# Design review: a minibinder for secondary thiamine-phosphate synthase enzyme

The starting design is a 68-residue minibinder that lays its first strand along a strand of a bacterial secondary thiamine-phosphate synthase enzyme, with its first helix resting alongside. All structures and outcomes here come from computational prediction and assessment of the interface, not from measurement.

Target sequence: MSHPDNERERMSKSSTVTAREKPVEDVASARAGGLTIHGETIIVQTDQRVELVDLTNRVMEYVRRFNIREGLVSLWSMHTTCALFINEFQTALLSDIKRFLEQMVARDAEWMHNNPQHSDCDRMNADSHLRALILGHNLTLQVSGGEVVLGQWQRILMAELDGPRARSLRIQIFGVS

Starting design: GRSWRDDERALMEFFEEYIRENGLDPRKRRIFAMVIGRDEDGDPIFEVIVFDKDDDDDRDRRRRRRRR

Predicted structure:
């Protein structure tokens, strides 16, 4: 009996693709039927200290729920140690991103935020804050033709940098249908 | 009235209970929760999305052809 673990140990060379297979409806520019605004909280459970999570499908499903044809989507991380960024979602690259962050911001460097003489924070997580600073905490995405506008290789990624935790994100969309 | 902070707190409490009641293991499962609407009393309606991380990471099963 084959165990699925064998597939996890082989790294895929392909990237997760954001495909647009359906014809775009005739919406080159928005027409006012009235602007609407929707906002929600999304919670994501993580299980590792550093973990990259693909949010693309959750965001796309959220956008489709409100039938917004032309507009903007804002994503906002509610935590200073949880980041949002756009990149390719591919196993080797995800490993390289984590390695890059480790090389740029060593956990065991003498960070003042980790020093009890200078900070009352006891999480020893200065690296998590600085890595989040590098990646960023929010995204603005366009909606056109009823879809989130993304290039073929662009995925919406969340970086957990001080997990495991249940992380809160704010998503807000406004536009016309 | 309800604020986004109240909604977040309520969703977090629901989420934690849902994980516990259903024995979900975050090491094996990808778990999301969100508000998807409100009932007639104005109380939020929650949705939880759960799938195996193995399925999320099985790129060969879900590979799509690259476009040029």

Binder I31 and A33 form backbone hydrogen bonds with target Q45 and I43. On one face of this pairing, binder F32 and M34 sit between the target's strands and its helix bearing R58 and Y62. On the other, binder helix residues L11, M12 and F15 cover target I43. Edits always refer to the binder.

1. When F32Y, M34E and V35I enter the first strand, predicted binding is weakened. Binder Y32 loses phenylalanine's contacts with target V53 and L55, and I35 only grazes the target. Binder E34 trades packing against target I42 and Y62 for salt bridges to target R58 and R65, but approaches the target's negative E40. The pose shifts, and no single edit can be blamed.

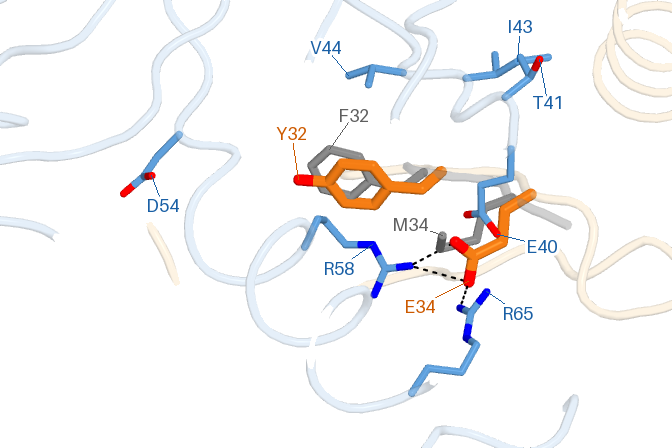
F32Y and M34E near target E40, V44, R58 and R65, with old side chains gray, new ones orange and target residues blue. Only one of the repeated predictions is pictured each time, with dashes for its possible hydrogen bonds; a bond that most other predictions lack is treated as absent in the text.

2. A33L is likely, relative to the running best, highly detrimental to binding. Binder A33 pairs with target I43 through its backbone, which leucine could also do, yet the variant has no reliable placement. The contacts do not explain the loss.

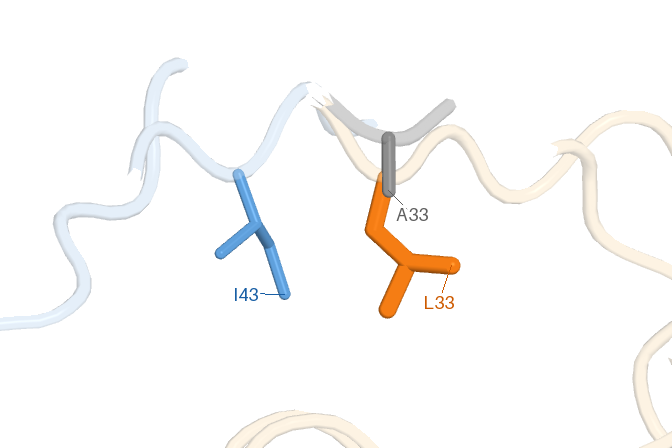
A33L beside target I43.

3. Given F15R, F32Y and F51E, the variant is expected to fall far short of the running best, and its pose is uncertain. Binder F15 normally covers target I43, Q45 and A166, while F51 on the binder's second strand only brushes target R58. Putting a charge into the F15 patch may be costly, but that edit is not isolated.

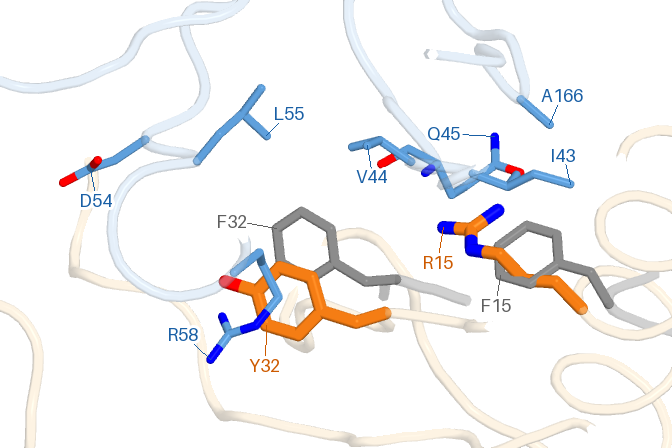
F32Y and F15R, laid onto the earlier pose, near target I43, V44, R58 and A166.

4. When M34E is introduced alone, predicted binding is weakened and no dependable pose emerges. Methionine lies against target I42 and Y62, a largely nonpolar surface that probably suits a charged carboxylate less well.

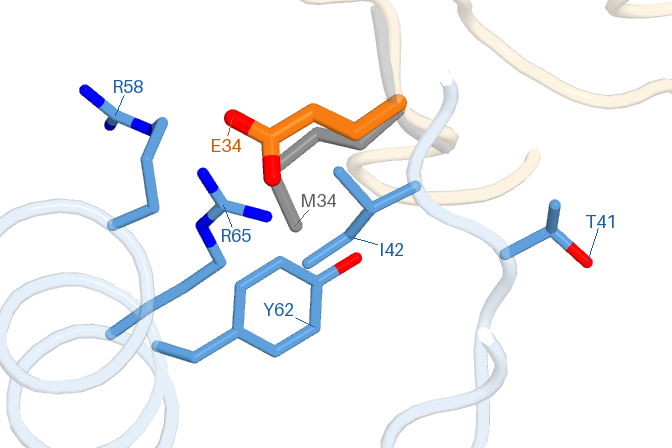
M34E among target I42, R58, Y62 and R65.

5. V35I is likely neutral for binding, relative to the running best. The pose shifts, but the slightly larger side chain rests against target E40 as valine does. The starting design stays the running best.

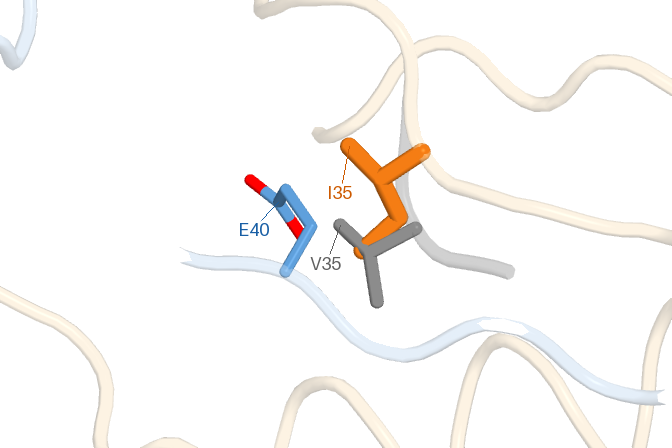
V35I beside target E40.

6. Given A33L, V35I and D60E, the variant is expected to surpass the running best. In a shifted pose, binder L33 keeps its backbone bond to target I43 and adds packing against it. Binder I35 extends the strand pairing to target T41, and its backbone hydrogen-bonds to target Y62. Binder M34 moves from target I42 to R58, L11 draws away from target T41 and I43, and the binder's loop residue E60 has no stable contact. Neither strand edit helps alone, so the gain seems to need the combination, possibly including D60E. All three are carried forward.

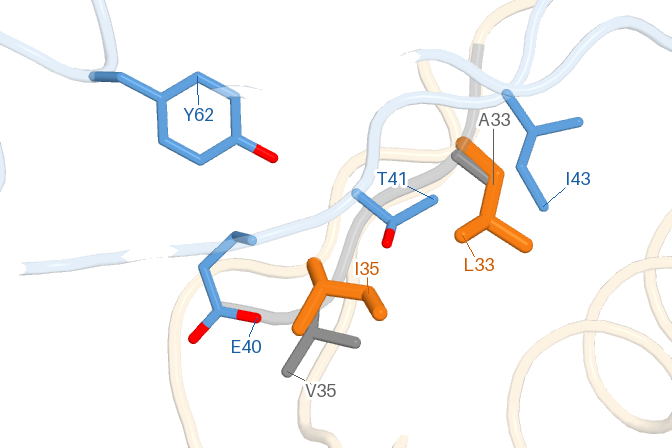
V35I and A33L with target E40, T41, I43 and Y62.

7. When P26H is introduced into the running best, predicted binding is greatly weakened, leaving the pose unresolved. Binder P26 touches target Q45 from the loop before the first strand. Proline's rigidity may help position that strand.

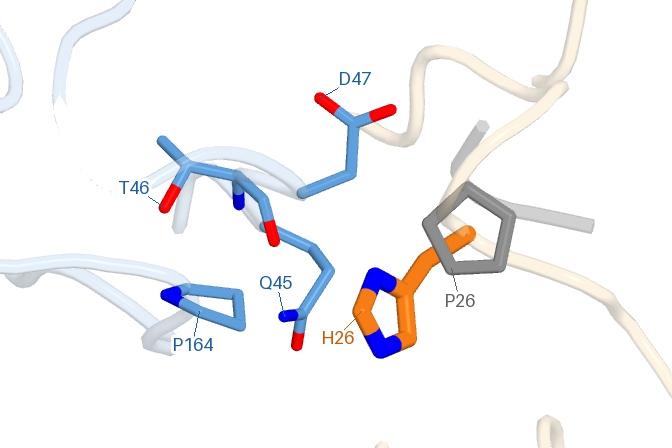
P26H near target Q45, T46, D47 and P164.

8. F32Y, M34E and R65V together are likely detrimental to binding. Binder Y32 again loses target V53 and L55, while E34 gives up target Y62, touches I42 and forms a salt bridge with R58. Binder position 65, on the third strand, has no lasting contact before or after, so the first-strand edits are the likelier cause.

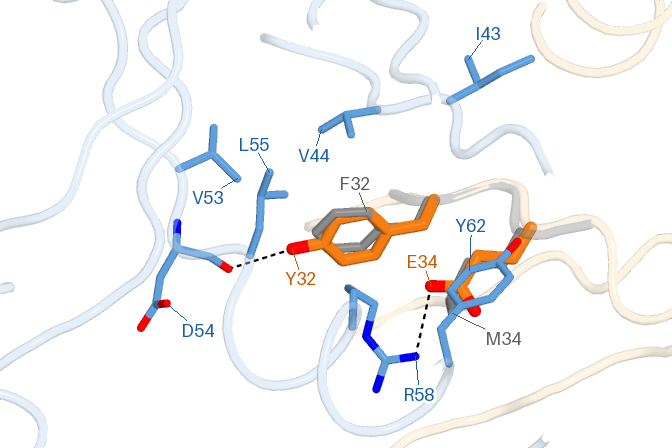
F32Y and M34E near target V53, L55, R58 and Y62.

9. Given L11A, the variant is expected to surpass the running best by a wide margin. Leucine and alanine both merely graze target I43, and binder D54 loses its contact with target R10, so the contacts do not explain the gain. A smaller helix residue may leave room for binder L33, which also meets target I43. L11A is carried forward.

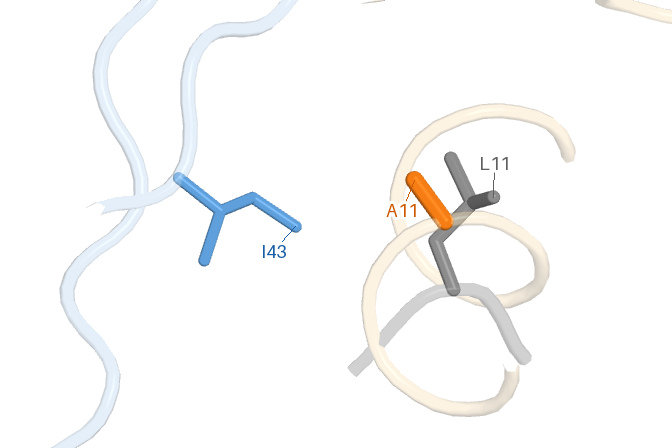
L11A beside target I43.

10. When M34E is introduced into this new running best, predicted binding is weakened. Methionine's packing against target R58, E61 and Y62 gives way to contact with target I42 and salt bridges to R58 and R65. The pose shifts, and binder I35 loses its packing with target T41 and its hydrogen bond to Y62. The charge pairs apparently do not repay these losses.

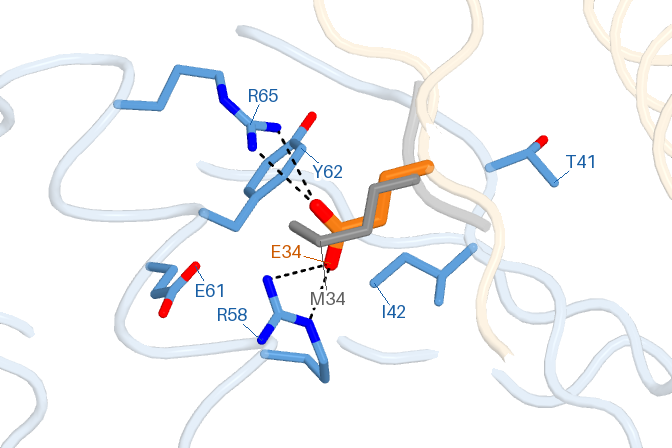
M34E among target I42, R58, E61, Y62 and R65.

11. F32Y, I36V and R67Q together are likely highly detrimental to binding. Binder Y32 keeps target L55 this time but loses V53, and the shorter V36 no longer rests on target R65. Binder position 67 has no stable contact in either form. Either packing loss could contribute.

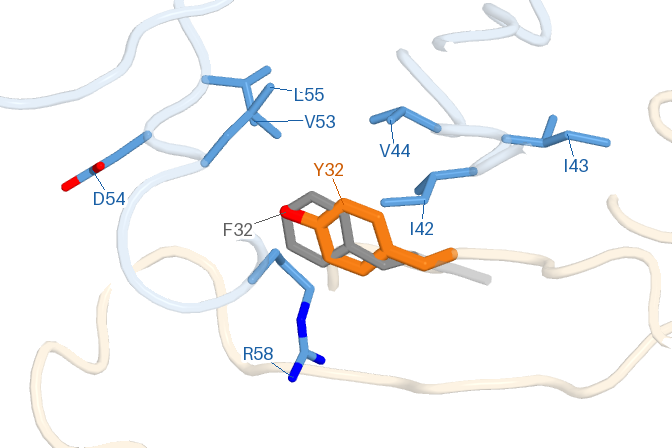
F32Y near target V44, V53, L55 and R58.

12. Given I36V alone, the variant is expected to fall far short of the running best, and it cannot be placed reliably. Binder I36, on the first strand, lies against target R65. Valine is just one carbon smaller, which suggests that side-chain reach matters here.

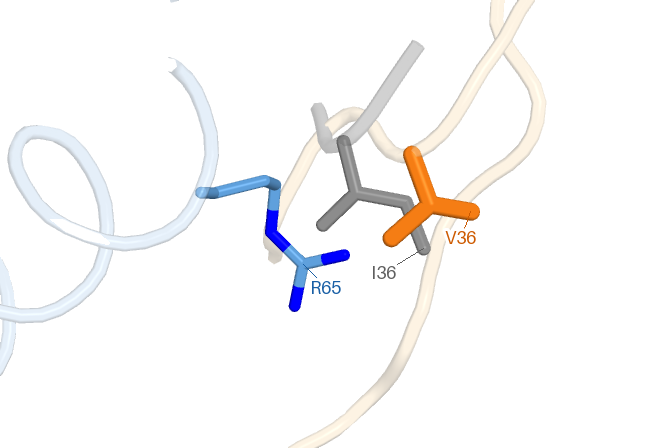
I36V, laid onto the earlier pose, beside target R65.

13. When F14V, F32Y and I36V are introduced, predicted binding is greatly weakened. Binder helix position 14 has no steady contact either way, but Y32 loses target V53 and L55, and V36 loses target R65. As the pose shifts, binder M34 slides from target R58 and E61 to I42. I36V, so damaging alone, could account for the result.

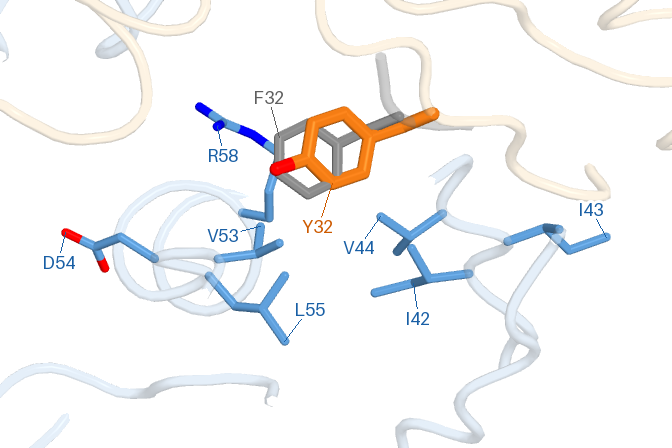
F32Y with target V44, V53, L55 and R58.

14. F15K, L33A and D43R are likely, relative to the running best, highly detrimental to binding, and they yield no trustworthy pose. Binder F15 and L33 both cover target I43, whereas binder D43, on the second strand, has no stable contact. Stripping that nonpolar cover is a plausible cause, though the edits' effects cannot be separated.

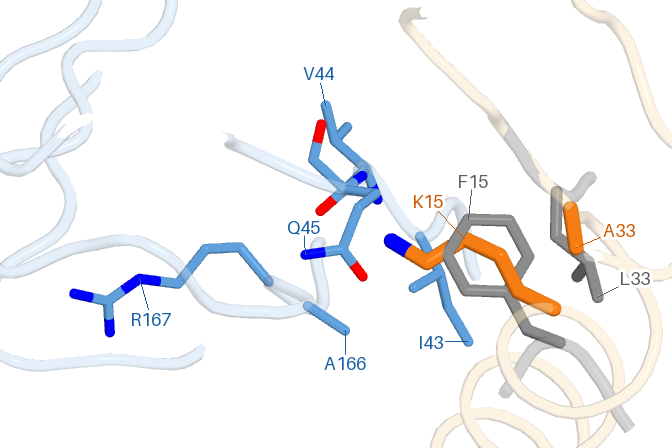
F15K and L33A, laid onto the earlier pose, near target I43, V44, Q45 and A166.

15. Given R30E, the variant is expected to fall far short of the running best, with its placement uncertain. Binder R30, early in the first strand, forms a salt bridge with target E51 and leans on target V53. Reversing the charge probably turns attraction into repulsion.

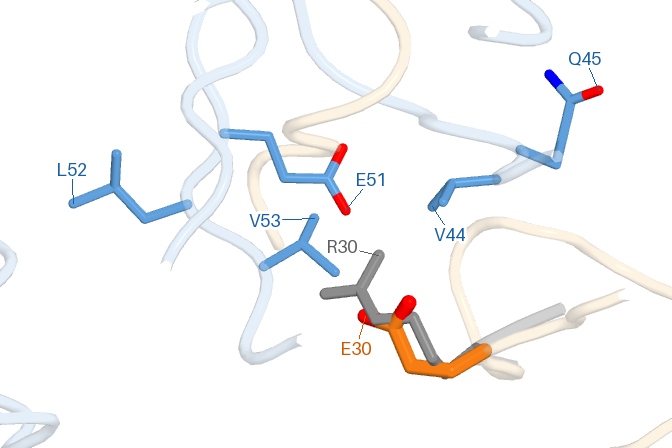
R30E, laid onto the earlier pose, near target E51 and V53.

16. When E16D, F32Y and M34E are introduced, predicted binding is greatly weakened. Binder Y32 loses target V53 and L55, while E34 keeps target Y62 and pairs with target R58 and R65. In the binder's helix, D16 only brushes target A166, and F15 loses target V44. The drop exceeds that of M34E alone, suggesting an added cost from one or both of the other edits.

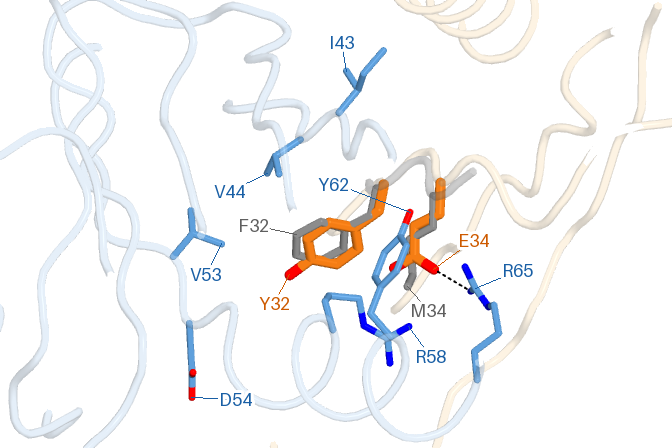
F32Y and M34E near target V44, V53, R58, Y62 and R65.

17. R27Y, F32D and M34E together are likely highly detrimental to binding, and no dependable pose results. In the running best, binder loop residue R27 touches target D47, while F32 and M34 pack against the target's helix. Acids probably replace that packing poorly, though each edit's share is unknown.

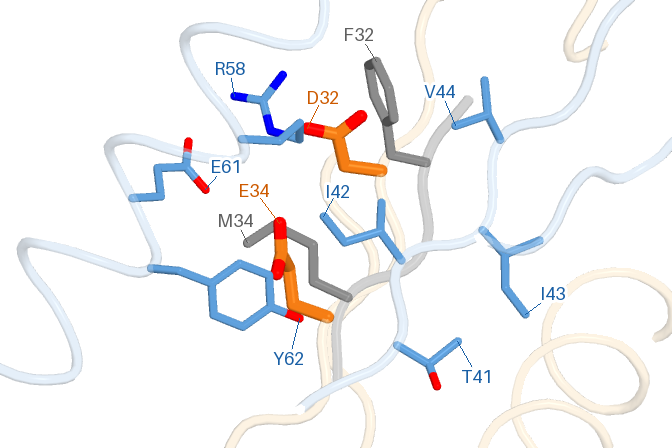
F32D and M34E, laid onto the earlier pose, near target V44, R58, E61 and Y62.

18. Given R30E, F32H and L33V, the variant is expected to fall far short of the running best, and its pose is unresolved. R30E removes the positive partner of target E51 and could explain the loss by itself. Any further cost of a more polar histidine by target V53, or a shorter valine by target I43, is masked.

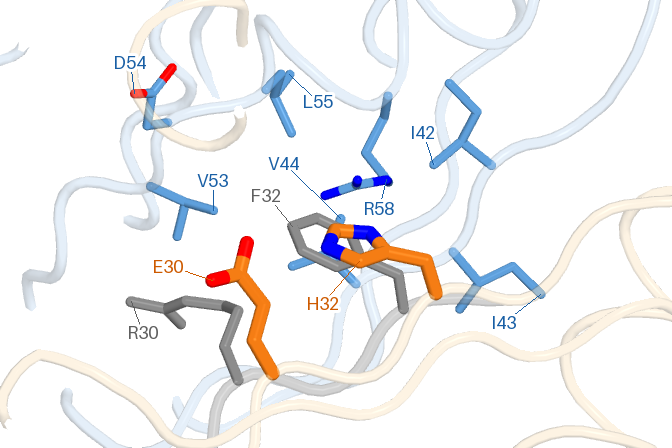
F32H and R30E, laid onto the earlier pose, near target V44, V53, L55 and R58.

The best design overall is variant 9, which carries L11A, A33L, V35I and D60E. It is predicted to bind far better than the start, and its interface is modelled with confidence.

Final design: GRSWRDDERAAMEFFEEYIRENGLDPRKRRIFLMIIGRDEDGDPIFEVIVFDKDDDDDRERRRRRRRR

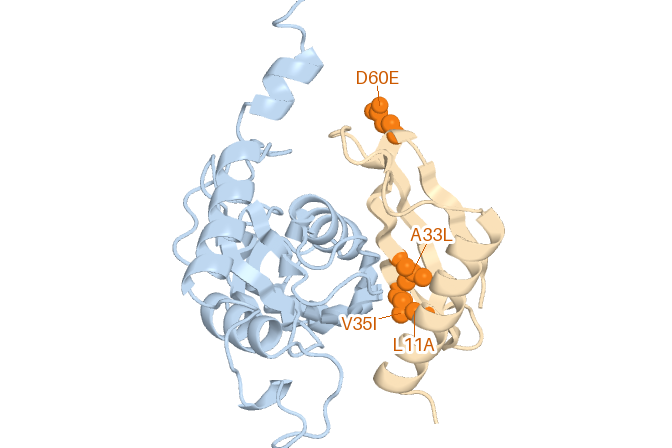
The final complex, with the target pale blue, the binder pale orange and side chains that differ from the start as orange spheres.

The predictions favor a binder strand whose positions 31, 33 and 35 pair with the backbone of target Q45, I43 and T41. Along it, they favor a positive arginine at 30 for target E51, a flexible nonpolar methionine at 34 against the target's helix, and an isoleucine at 36 long enough to reach target R65. Phenylalanine at 32 covers target V44, V53, L55 and R58. Every variant replacing it fares worse, although none changes it alone.

Around target I43, the favored binder has nonpolar M12, F15 and L33, with a small alanine at 11. L33 appears in an improvement only when introduced with I35 and E60, and is strongly unfavorable alone in the starting design. The predictions argue against replacing the binder's loop proline at 26 with histidine, reversing the charge at 30, shortening 36, or placing glutamate at 34, even where it gains salt bridges.